# Nanobody design against a DUF6848 domain-containing protein

The binder covers a largely hydrophobic surface of a DUF6848 domain-containing protein, formed by helices and edged by a loop. It is a nanobody (VHH) of 116 residues. Structures and binding effects here are model predictions, so experiments may show something different.

Target sequence: MSEVKTQAAKETNKEGLAESYKAKYGKVYRVVVTLEPDDSTSIQNEYFFKKPPVASYDRYIKTTAQSASKALKTFVLDNVVEEQYSKLSDDLEEYPALAISLGEKLLAMLGLSKDVNLRQL

Starting nanobody: QVQLVESGGGLVRTGGSLRLSCAASGSISGMLLFKWYRQAPGLQREWIATILNNRLKGYASSVEGRFTGSRENEETVYLYLNNLEPEDTAVYYCEVFIIRSLKEYWGQGTQVTVSS

Structure prediction before any mutation:
């Protein structure tokens, strides 16, 4: 009884979180970013994104008419899993370049989805 | 360090078609976002299209359905102008925005003239 409880608790920390996101959102994209708060410190942050709906892409493109960088920030915030919205919002204020890193990677994952469309390569 | 060259402008009759191209060259790193603008004499410059790739692109309502953008490769986009009207007469400009550096570059423009 205690042995099973201990093992279940240990596996729930990370695997259960990813499973719960998949259950709630369906297809989920995991992005890991390295942040450098100062010259000697390197931190890795992990974000999970929903599959952006068609409307989210349309909004991104239309917003670029005014500002490409603002469009990118809005795009990443609109598509991060709900549980991480506050975290990402705070991180974007502390690390403004994070919107560039996450946005570029998230948009590149659409290209990867097209590449996975066929079994060739 | 990035140069843009637009081409493909010219004189066409109402209802005609043109293909504009924009080629970026130089030291480029990261993702490029291409935009098309136009400016008629005495008017302000008007955004007409944004092209990130062939899946992510959009148009101003004034040209939607008549103009189509496409991305040929990492450095080159086209704008197909169909069913041209005299009010489409303008200098057409390409702009590239380098997402990684937040830098934007503009081409010299290419003239499109639509005669009745």
């Amino acid at each position: 009884m205690s042995e099973v409880k201990t093992q279940a608790a240990k596996e729930t920390n990370k695997e259960g979180l990813a499973e719960s996101y998949k259950a709630k959102y369906g297809k989920v994209y995991r992005v890991v970013v390295t942040l450098e708060p100062d010259d000697s410190t390197s931190i890795q942050n992990e974000y999970f994104f929903k599959k952006p709906p068609v409307a989210s892409y349309d909004r991104y493109i239309k917003t670029t008419a005014q500002s490409a960088s603002k469009a990118l920030k809005t795009f990443v915030l609109d598509n991060v899993v709900e549980e991480q919205y506050s975290k990402l919002s705070d991180d974007l204020e502390e690390y403004p370049a994070l919107a560039i890193s996450l946005g570029e990677k998230l948009l590149a994952m659409l290209g990867l989805s097209k590449d996975v469309n066929l079994r060739q390569l | 360090q990035v140069q843009l060259v637009e081409s493909g402008g010219g004189l066409v009759r109402t209802g005609g078609s043109l293909r504009l191209s924009c080629a970026a060259s130089g030291s480029i790193s990261g993702m490029l976002l291409f935009k098309w603008y136009r400016q008629a004499p005495g008017l302000q410059r008007e955004w007409i299209a944004t092209i990130l790739n062939n899946r992510l692109k959009g148009y101003a309502s004034s040209v939607e359905g008549r103009f189509t953008g496409s991305r040929e490769n990492e450095e080159t986009v086209y704008l197909y102008l169909n069913n041209l009207e005299p009010e489409d007469t303008a200098v057409y400009y390409c702009e590239v925005f380098i997402i990684r550096s937040l830098k934007e570059y503009w081409g010299q423009g290419t003239q499109v003239t639509v005669s009745s």

Residues are numbered sequentially along each chain, not by an antibody scheme. At the start, the nanobody's CDR1 meets target Thr64, Leu107 and Ala108. CDR2 covers target Tyr57, Ile61, Thr64, Leu107 and Leu110, while CDR3 reaches target Ala68, Ser69, Leu72, Ile100 and Glu104. Each candidate is built from the template, the best design so far, and compared with it. All replacements are in the nanobody.

## 1. Arg55→Gly/Arg100→Gln

With Arg55→Gly/Arg100→Gln, the candidate ranks worse. In the template, Arg55 of CDR2 only grazes target Leu110, while Arg100 of CDR3 forms a salt bridge with target Glu104. Glutamine has no charge to sustain that bridge, and glycine loosens the backbone. Either could explain why the model finds no reliable pose.

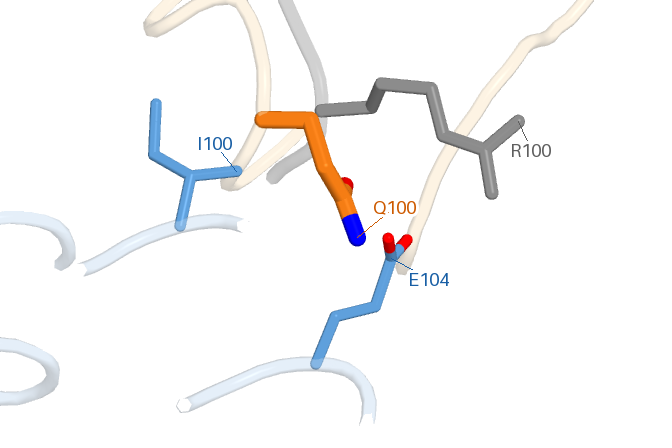
Arg100→Gln near target Ile100 and Glu104, with the candidate laid onto the template's pose (old side chain gray, new one orange, target residues blue). In every panel, a dashed line is a polar contact in that particular model; the discussion ignores those that don't recur across predictions.

## 2. Thr50→Met

Predicted affinity decreases with Thr50→Met. This CDR2 threonine rests against target Ile61 and Thr64 and hydrogen-bonds to the latter. Methionine is longer and lacks the hydroxyl, and the complex becomes uncertain, which suggests that the site prefers a short, polar side chain.

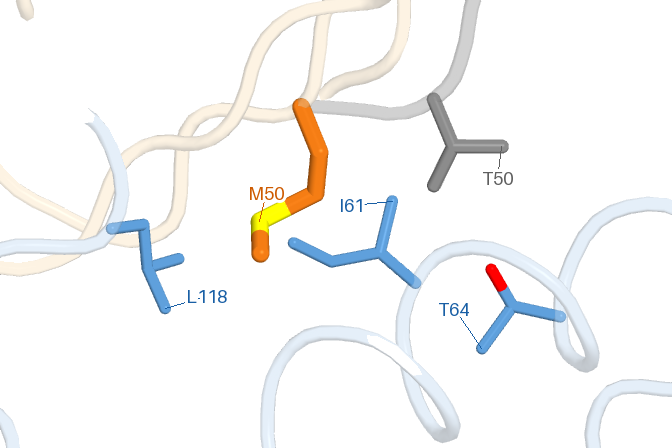
Thr50→Met beside target Ile61, Thr64 and Leu118.

## 3. Gly58→Leu

Gly58→Leu makes the nanobody less likely to bind, by the model. Gly58 in CDR2 just brushes target Ile61. Leucine might seem a good partner for that isoleucine, yet no dependable pose emerges. There may be too little room, or the backbone may need glycine's flexibility.

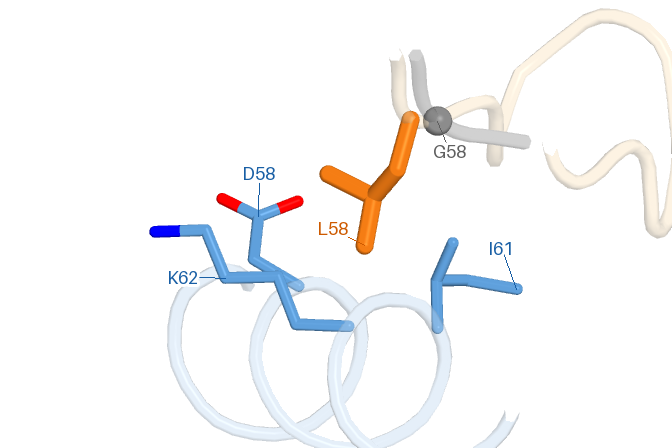
Gly58→Leu near target Asp58, Ile61 and Lys62.

## 4. Lys35→Gly/Arg100→Thr

The Lys35→Gly/Arg100→Thr candidate ranks worse. Lys35 of CDR1 donates a hydrogen bond to the backbone of target Thr64, and Arg100 pairs with target Glu104. The replacements remove both of these long, charged side chains, and the model cannot place the nanobody with confidence. Their separate effects are unknown.

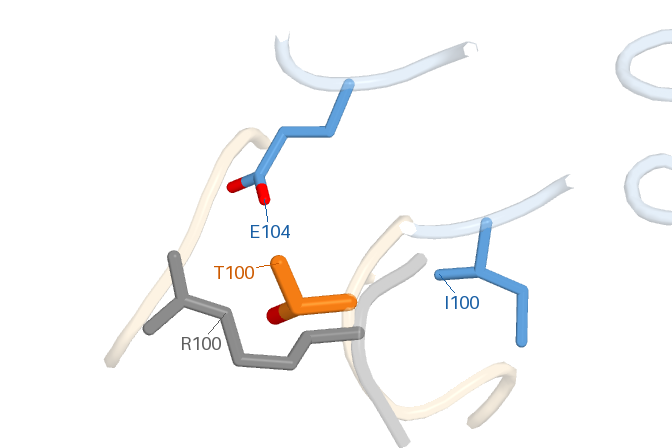
Arg100→Thr with target Ile100 and Glu104.

## 5. Gly30→Tyr/Leu56→Arg

Gly30→Tyr/Leu56→Arg decreases predicted affinity. Gly30 in CDR1 has only a glancing contact with target Glu104, whereas Leu56 in CDR2 nestles against target Tyr57, Ile61 and Leu110. The candidate has no well-defined pose. A charge in that hydrophobic patch is a plausible cause, though the bulky tyrosine may also interfere.

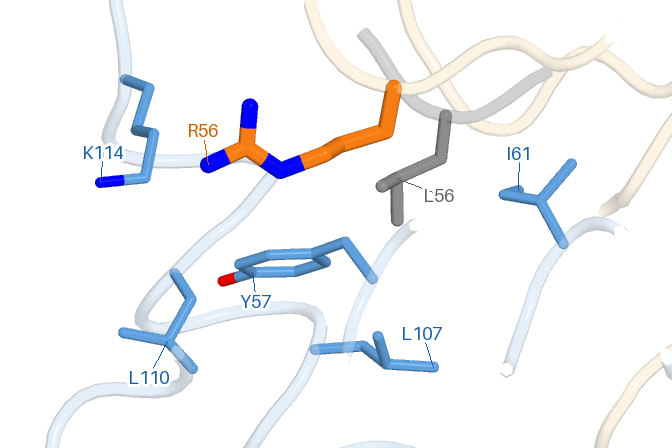
Leu56→Arg among target Tyr57, Ile61, Leu107, Leu110 and Lys114.

## 6. Leu33→Ile/Leu102→Phe

After Leu33→Ile/Leu102→Phe, predicted affinity is about the same. CDR1 position 33 trades its contact with target Thr64 for one with target Tyr60. In CDR3, Phe102 touches target Ser69 and Ile100, just as leucine does. Both positions stay hydrophobic, and the added ring finds no new partner. The starting design remains the template.

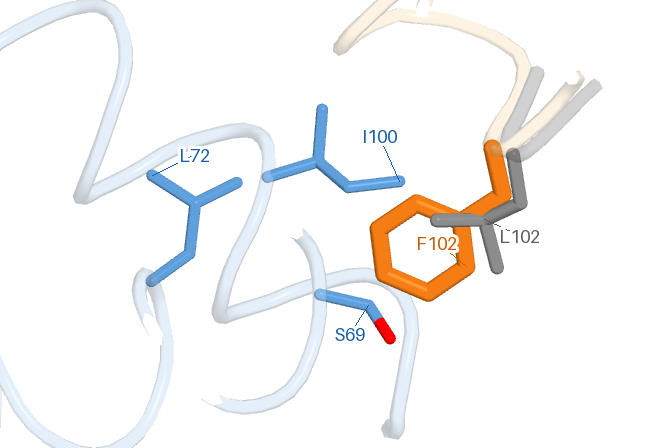
Leu102→Phe next to target Ser69, Leu72 and Ile100.

## 7. Met31→Phe/Leu102→Ala

Met31→Phe/Leu102→Ala ranks far better. Met31 of CDR1 lies against target Leu107 and Ala108, but the pose shifts in the candidate and Phe31 meets Leu112 and Ser113 in the target's loop. Ala102 keeps the contact with target Ile100 and gives up target Ser69. Nanobody Arg100 now also packs against target Glu104.

A smaller residue at 102 may let the nanobody settle differently, and the ring at 31 may help it reach the loop, but neither is tested alone. Both replacements enter the template.

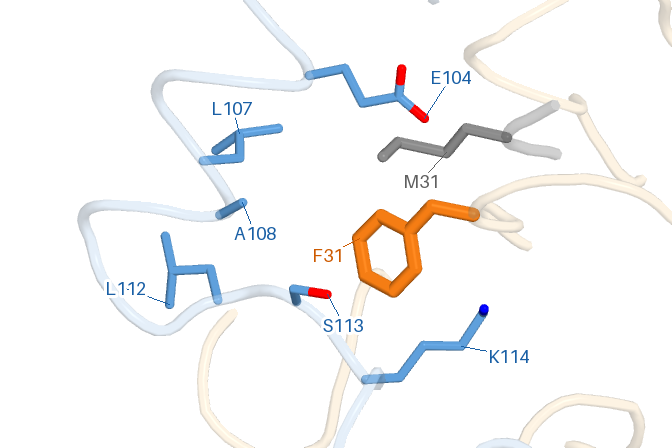
Met31→Phe with target Glu104, Leu107, Ala108, Leu112, Ser113 and Lys114.

## 8. Phe97→Met/Arg100→Lys

The model rates Phe97→Met/Arg100→Lys far less likely to bind. In the template's CDR3, Phe97 covers target Ala68, and Arg100 both leans on target Glu104 and forms a salt bridge with it. The replacements preserve hydrophobicity and charge, yet no convincing pose remains. Shape may matter, since a flat ring and a flat guanidinium group both give way to flexible chains.

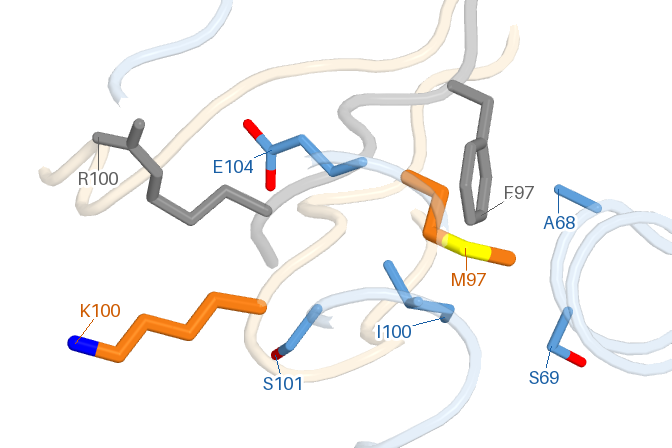
Phe97→Met/Arg100→Lys near target Ala68, Ser69, Ile100, Ser101 and Glu104.

## 9. Ile99→Arg/Ala102→Ile

Predicted affinity decreases for Ile99→Arg/Ala102→Ile. In CDR3, Arg99 keeps isoleucine's contact with target Glu104 and adds a salt bridge, while Ile102 touches target Ile100 as alanine does. The pose shifts, bringing nanobody Leu32 against target Glu104 and letting nanobody Tyr37 hydrogen-bond to the backbone of target Ala65.

However, nanobody Arg100 loses its packing and salt bridge with target Glu104, and nanobody Phe31 leaves target Ser113. The new bridge thus appears to displace an existing one.

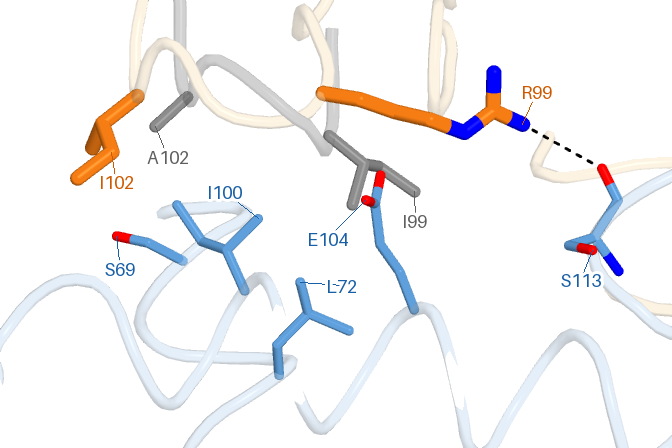
Ile99→Arg/Ala102→Ile with target Ser69, Leu72, Ile100, Glu104 and Ser113.

## 10. Thr50→Ser

With Thr50→Ser alone, the nanobody is more likely to bind, by the model. Serine retains the hydrogen bond to target Thr64 and the contact with target Ile61, but no longer packs against Thr64. Nanobody Leu33 gains contacts with target Thr64 and Ala68, and framework Glu74 forms a salt bridge with target Lys114.

Dropping a methyl group while keeping the hydroxyl may allow a closer fit, a reading that also suits the methionine result. Ser50 joins the template.

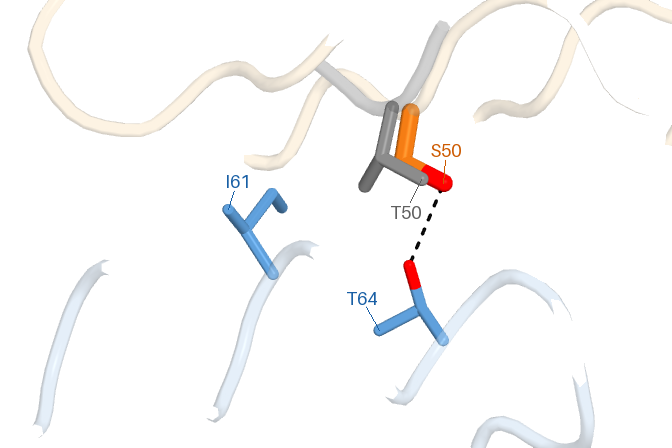
Thr50→Ser beside target Ile61 and Thr64.

## 11. Phe31→Asn/Gly58→Val

Phe31→Asn/Gly58→Val ranks far worse. In this template, Phe31 spans target Glu104, Leu107, Ala108, Leu112, Ser113 and Lys114, a surface that a small, polar asparagine is unlikely to cover. Valine also adds bulk beside target Ile61, where leucine fares poorly. The pose is unresolved, and both replacements may contribute.

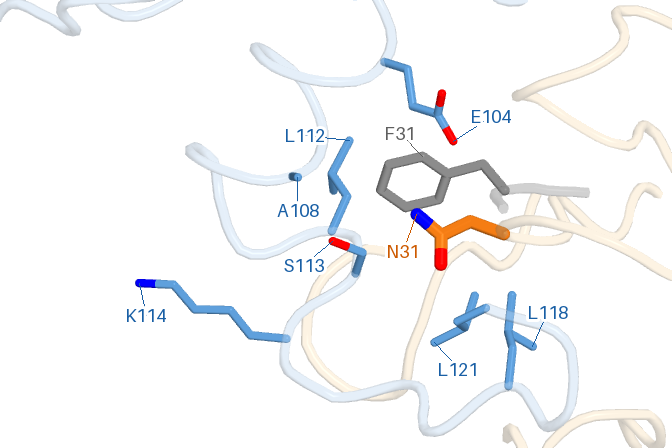
Phe31→Asn near target Glu104, Ala108, Leu112, Ser113 and Lys114.

## 12. Asn54→Gln/Tyr59→Gln

For Asn54→Gln/Tyr59→Gln, predicted affinity decreases sharply. Of these CDR2 residues, Asn54 has no consistent target contact in the template, and Tyr59 hydrogen-bonds to target Lys62 through its backbone, which glutamine could also do. The contacts do not explain why the model fails to settle on a pose.

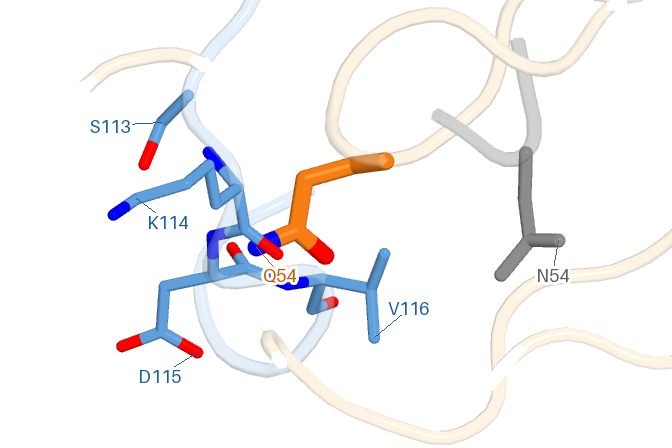
Asn54→Gln near target Ser113, Lys114, Asp115 and Val116, with the candidate laid onto the template's pose.

## 13. Phe31→Met/Ile99→Phe

Phe31→Met/Ile99→Phe increases predicted affinity. The restored Met31 touches target Glu104, Leu107 and Ser113, a narrower area than the ring covers. Phe99, however, extends from isoleucine's partner, target Glu104, to target Leu72, Ile100 and Leu107.

Filling that hydrophobic patch is the likelier source of the gain, although the pair is tested only together. Phenylalanine at 31 is evidently dispensable in this setting. Both replacements are carried forward.

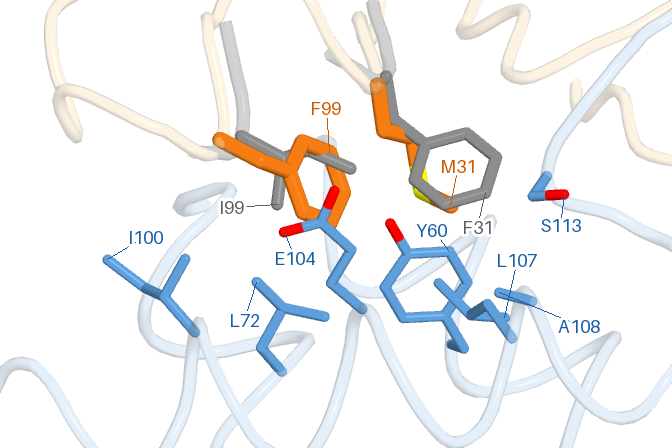
Phe31→Met/Ile99→Phe with target Leu72, Ile100, Glu104, Leu107, Ala108 and Ser113.

## 14. Asn54→Arg/Phe99→His

The candidate carrying Asn54→Arg/Phe99→His ranks worse. Asn54 now hydrogen-bonds to target Asp115, but arginine makes no lasting contact despite its complementary charge. His99 still meets target Leu72 and Ile100 while losing target Glu104 and Leu107. Both the missing bond and the smaller, more polar ring could account for the decline.

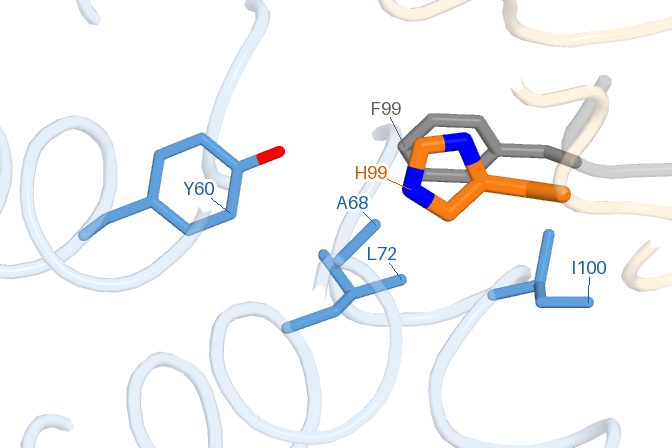
Phe99→His near target Tyr60, Ala68, Leu72 and Ile100, with the template laid onto the candidate's pose.

## 15. Gly58→Asn

Gly58→Asn leaves the nanobody far less likely to bind, by the model. Where glycine only skims target Ile61, asparagine presses against it and target Lys62. Elsewhere, nanobody Lys35 stops packing against target Thr64, and both Phe97 and Phe99 lose target Ile100. A side chain at 58 may prop the interface open, which would also fit the leucine and valine candidates.

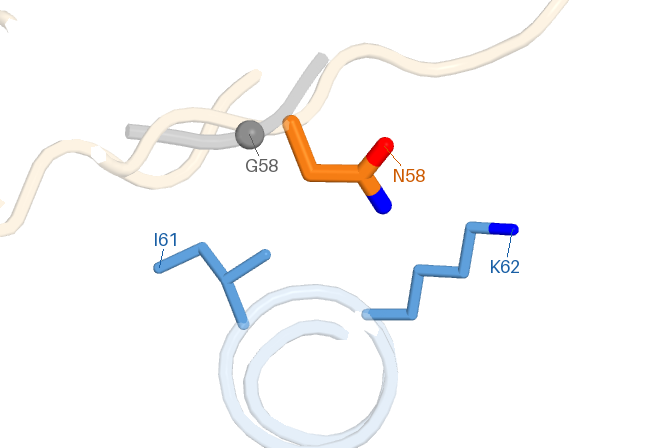
Gly58→Asn against target Ile61 and Lys62.

## 16. Lys35→Glu/Asn53→Tyr

A large decrease in predicted affinity follows Lys35→Glu/Asn53→Tyr. Lys35 rests on target Thr64 and hydrogen-bonds to its backbone, while Asn53 of CDR2 bonds to the backbone of target Leu112. Glutamate cannot donate a hydrogen bond as lysine does, and tyrosine's polar group sits much farther out than asparagine's. Either mismatch could underlie the lack of a credible pose.

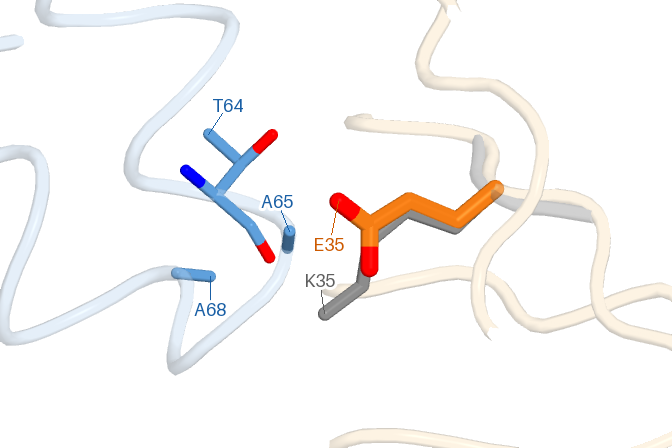
Lys35→Glu near target Thr64, Ala65 and Ala68, with the candidate laid onto the template's pose.

## 17. Asn54→Tyr/Tyr59→Thr

With Asn54→Tyr/Tyr59→Thr, the design ranks far worse. Tyrosine removes the amide that bonds to target Asp115, and Tyr59 has only marginal contact with target Lys62 in this template. The model gives no trustworthy pose. Both candidates that replace Tyr59 fare poorly, so it may support the nanobody's own structure, but both also alter Asn54.

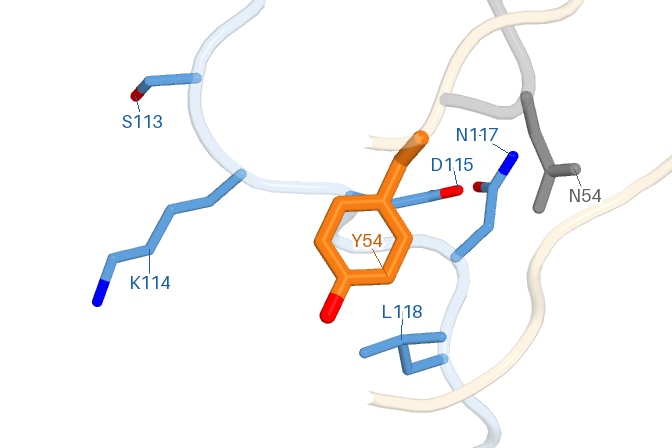
Asn54→Tyr near target Ser113, Lys114, Asp115, Asn117 and Leu118, with the candidate laid onto the template's pose.

## The best design and what the target favors

Candidate 13 is the best overall, ranking far better than the starting nanobody and with a confidently predicted interface. Since position 31 returns to methionine, its net replacements are Thr50→Ser/Ile99→Phe/Leu102→Ala.

Final nanobody: QVQLVESGGGLVRTGGSLRLSCAASGSISGMLLFKWYRQAPGLQREWIASILNNRLKGYASSVEGRFTGSRENEETVYLYLNNLEPEDTAVYYCEVFIFRSAKEYWGQGTQVTVSS

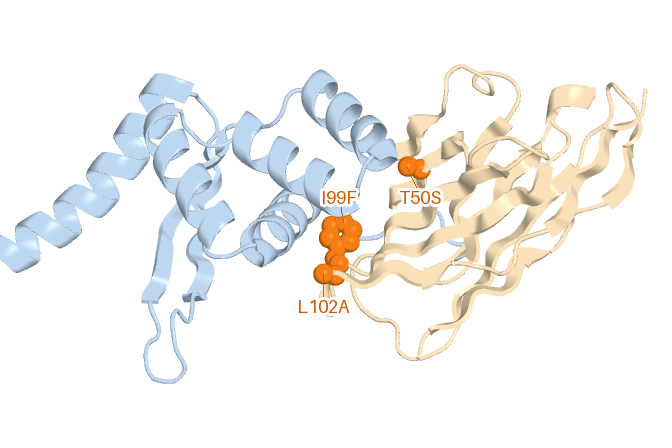
The final complex, with the target pale blue, the nanobody pale orange and the side chains that differ from the start shown as orange spheres.

The predictions favor hydrophobic side chains across the target's helices. Nanobody Phe97 and Phe99 together cover target Ala68, Leu72, Ile100, Glu104 and Leu107. Leu56 meets target Tyr57, Tyr60 and Ile61, supported by Leu33 on target Thr64 and Ala68, Trp47 on target Ala65 and Leu52 on target Leu107. Nanobody position 31 accommodates methionine or phenylalanine, and alanine suffices at 102.

The favored polar groups have specific partners. Nanobody Lys35 and the small Ser50 hydrogen-bond to target Thr64, while Asn53 and Asn54 hold the target's loop at Leu112 and Asp115. Arg100 is prudent to keep, although its salt bridge is not among the final contacts and it is never replaced alone.

The clearest things to avoid, by the model, are a side chain at nanobody position 58 and a long, nonpolar one at 50. Paired replacements also argue, less directly, against polar or charged residues at 31, 56 and 99, and against disturbing Lys35, Asn53, Asn54, Tyr59 or Phe97.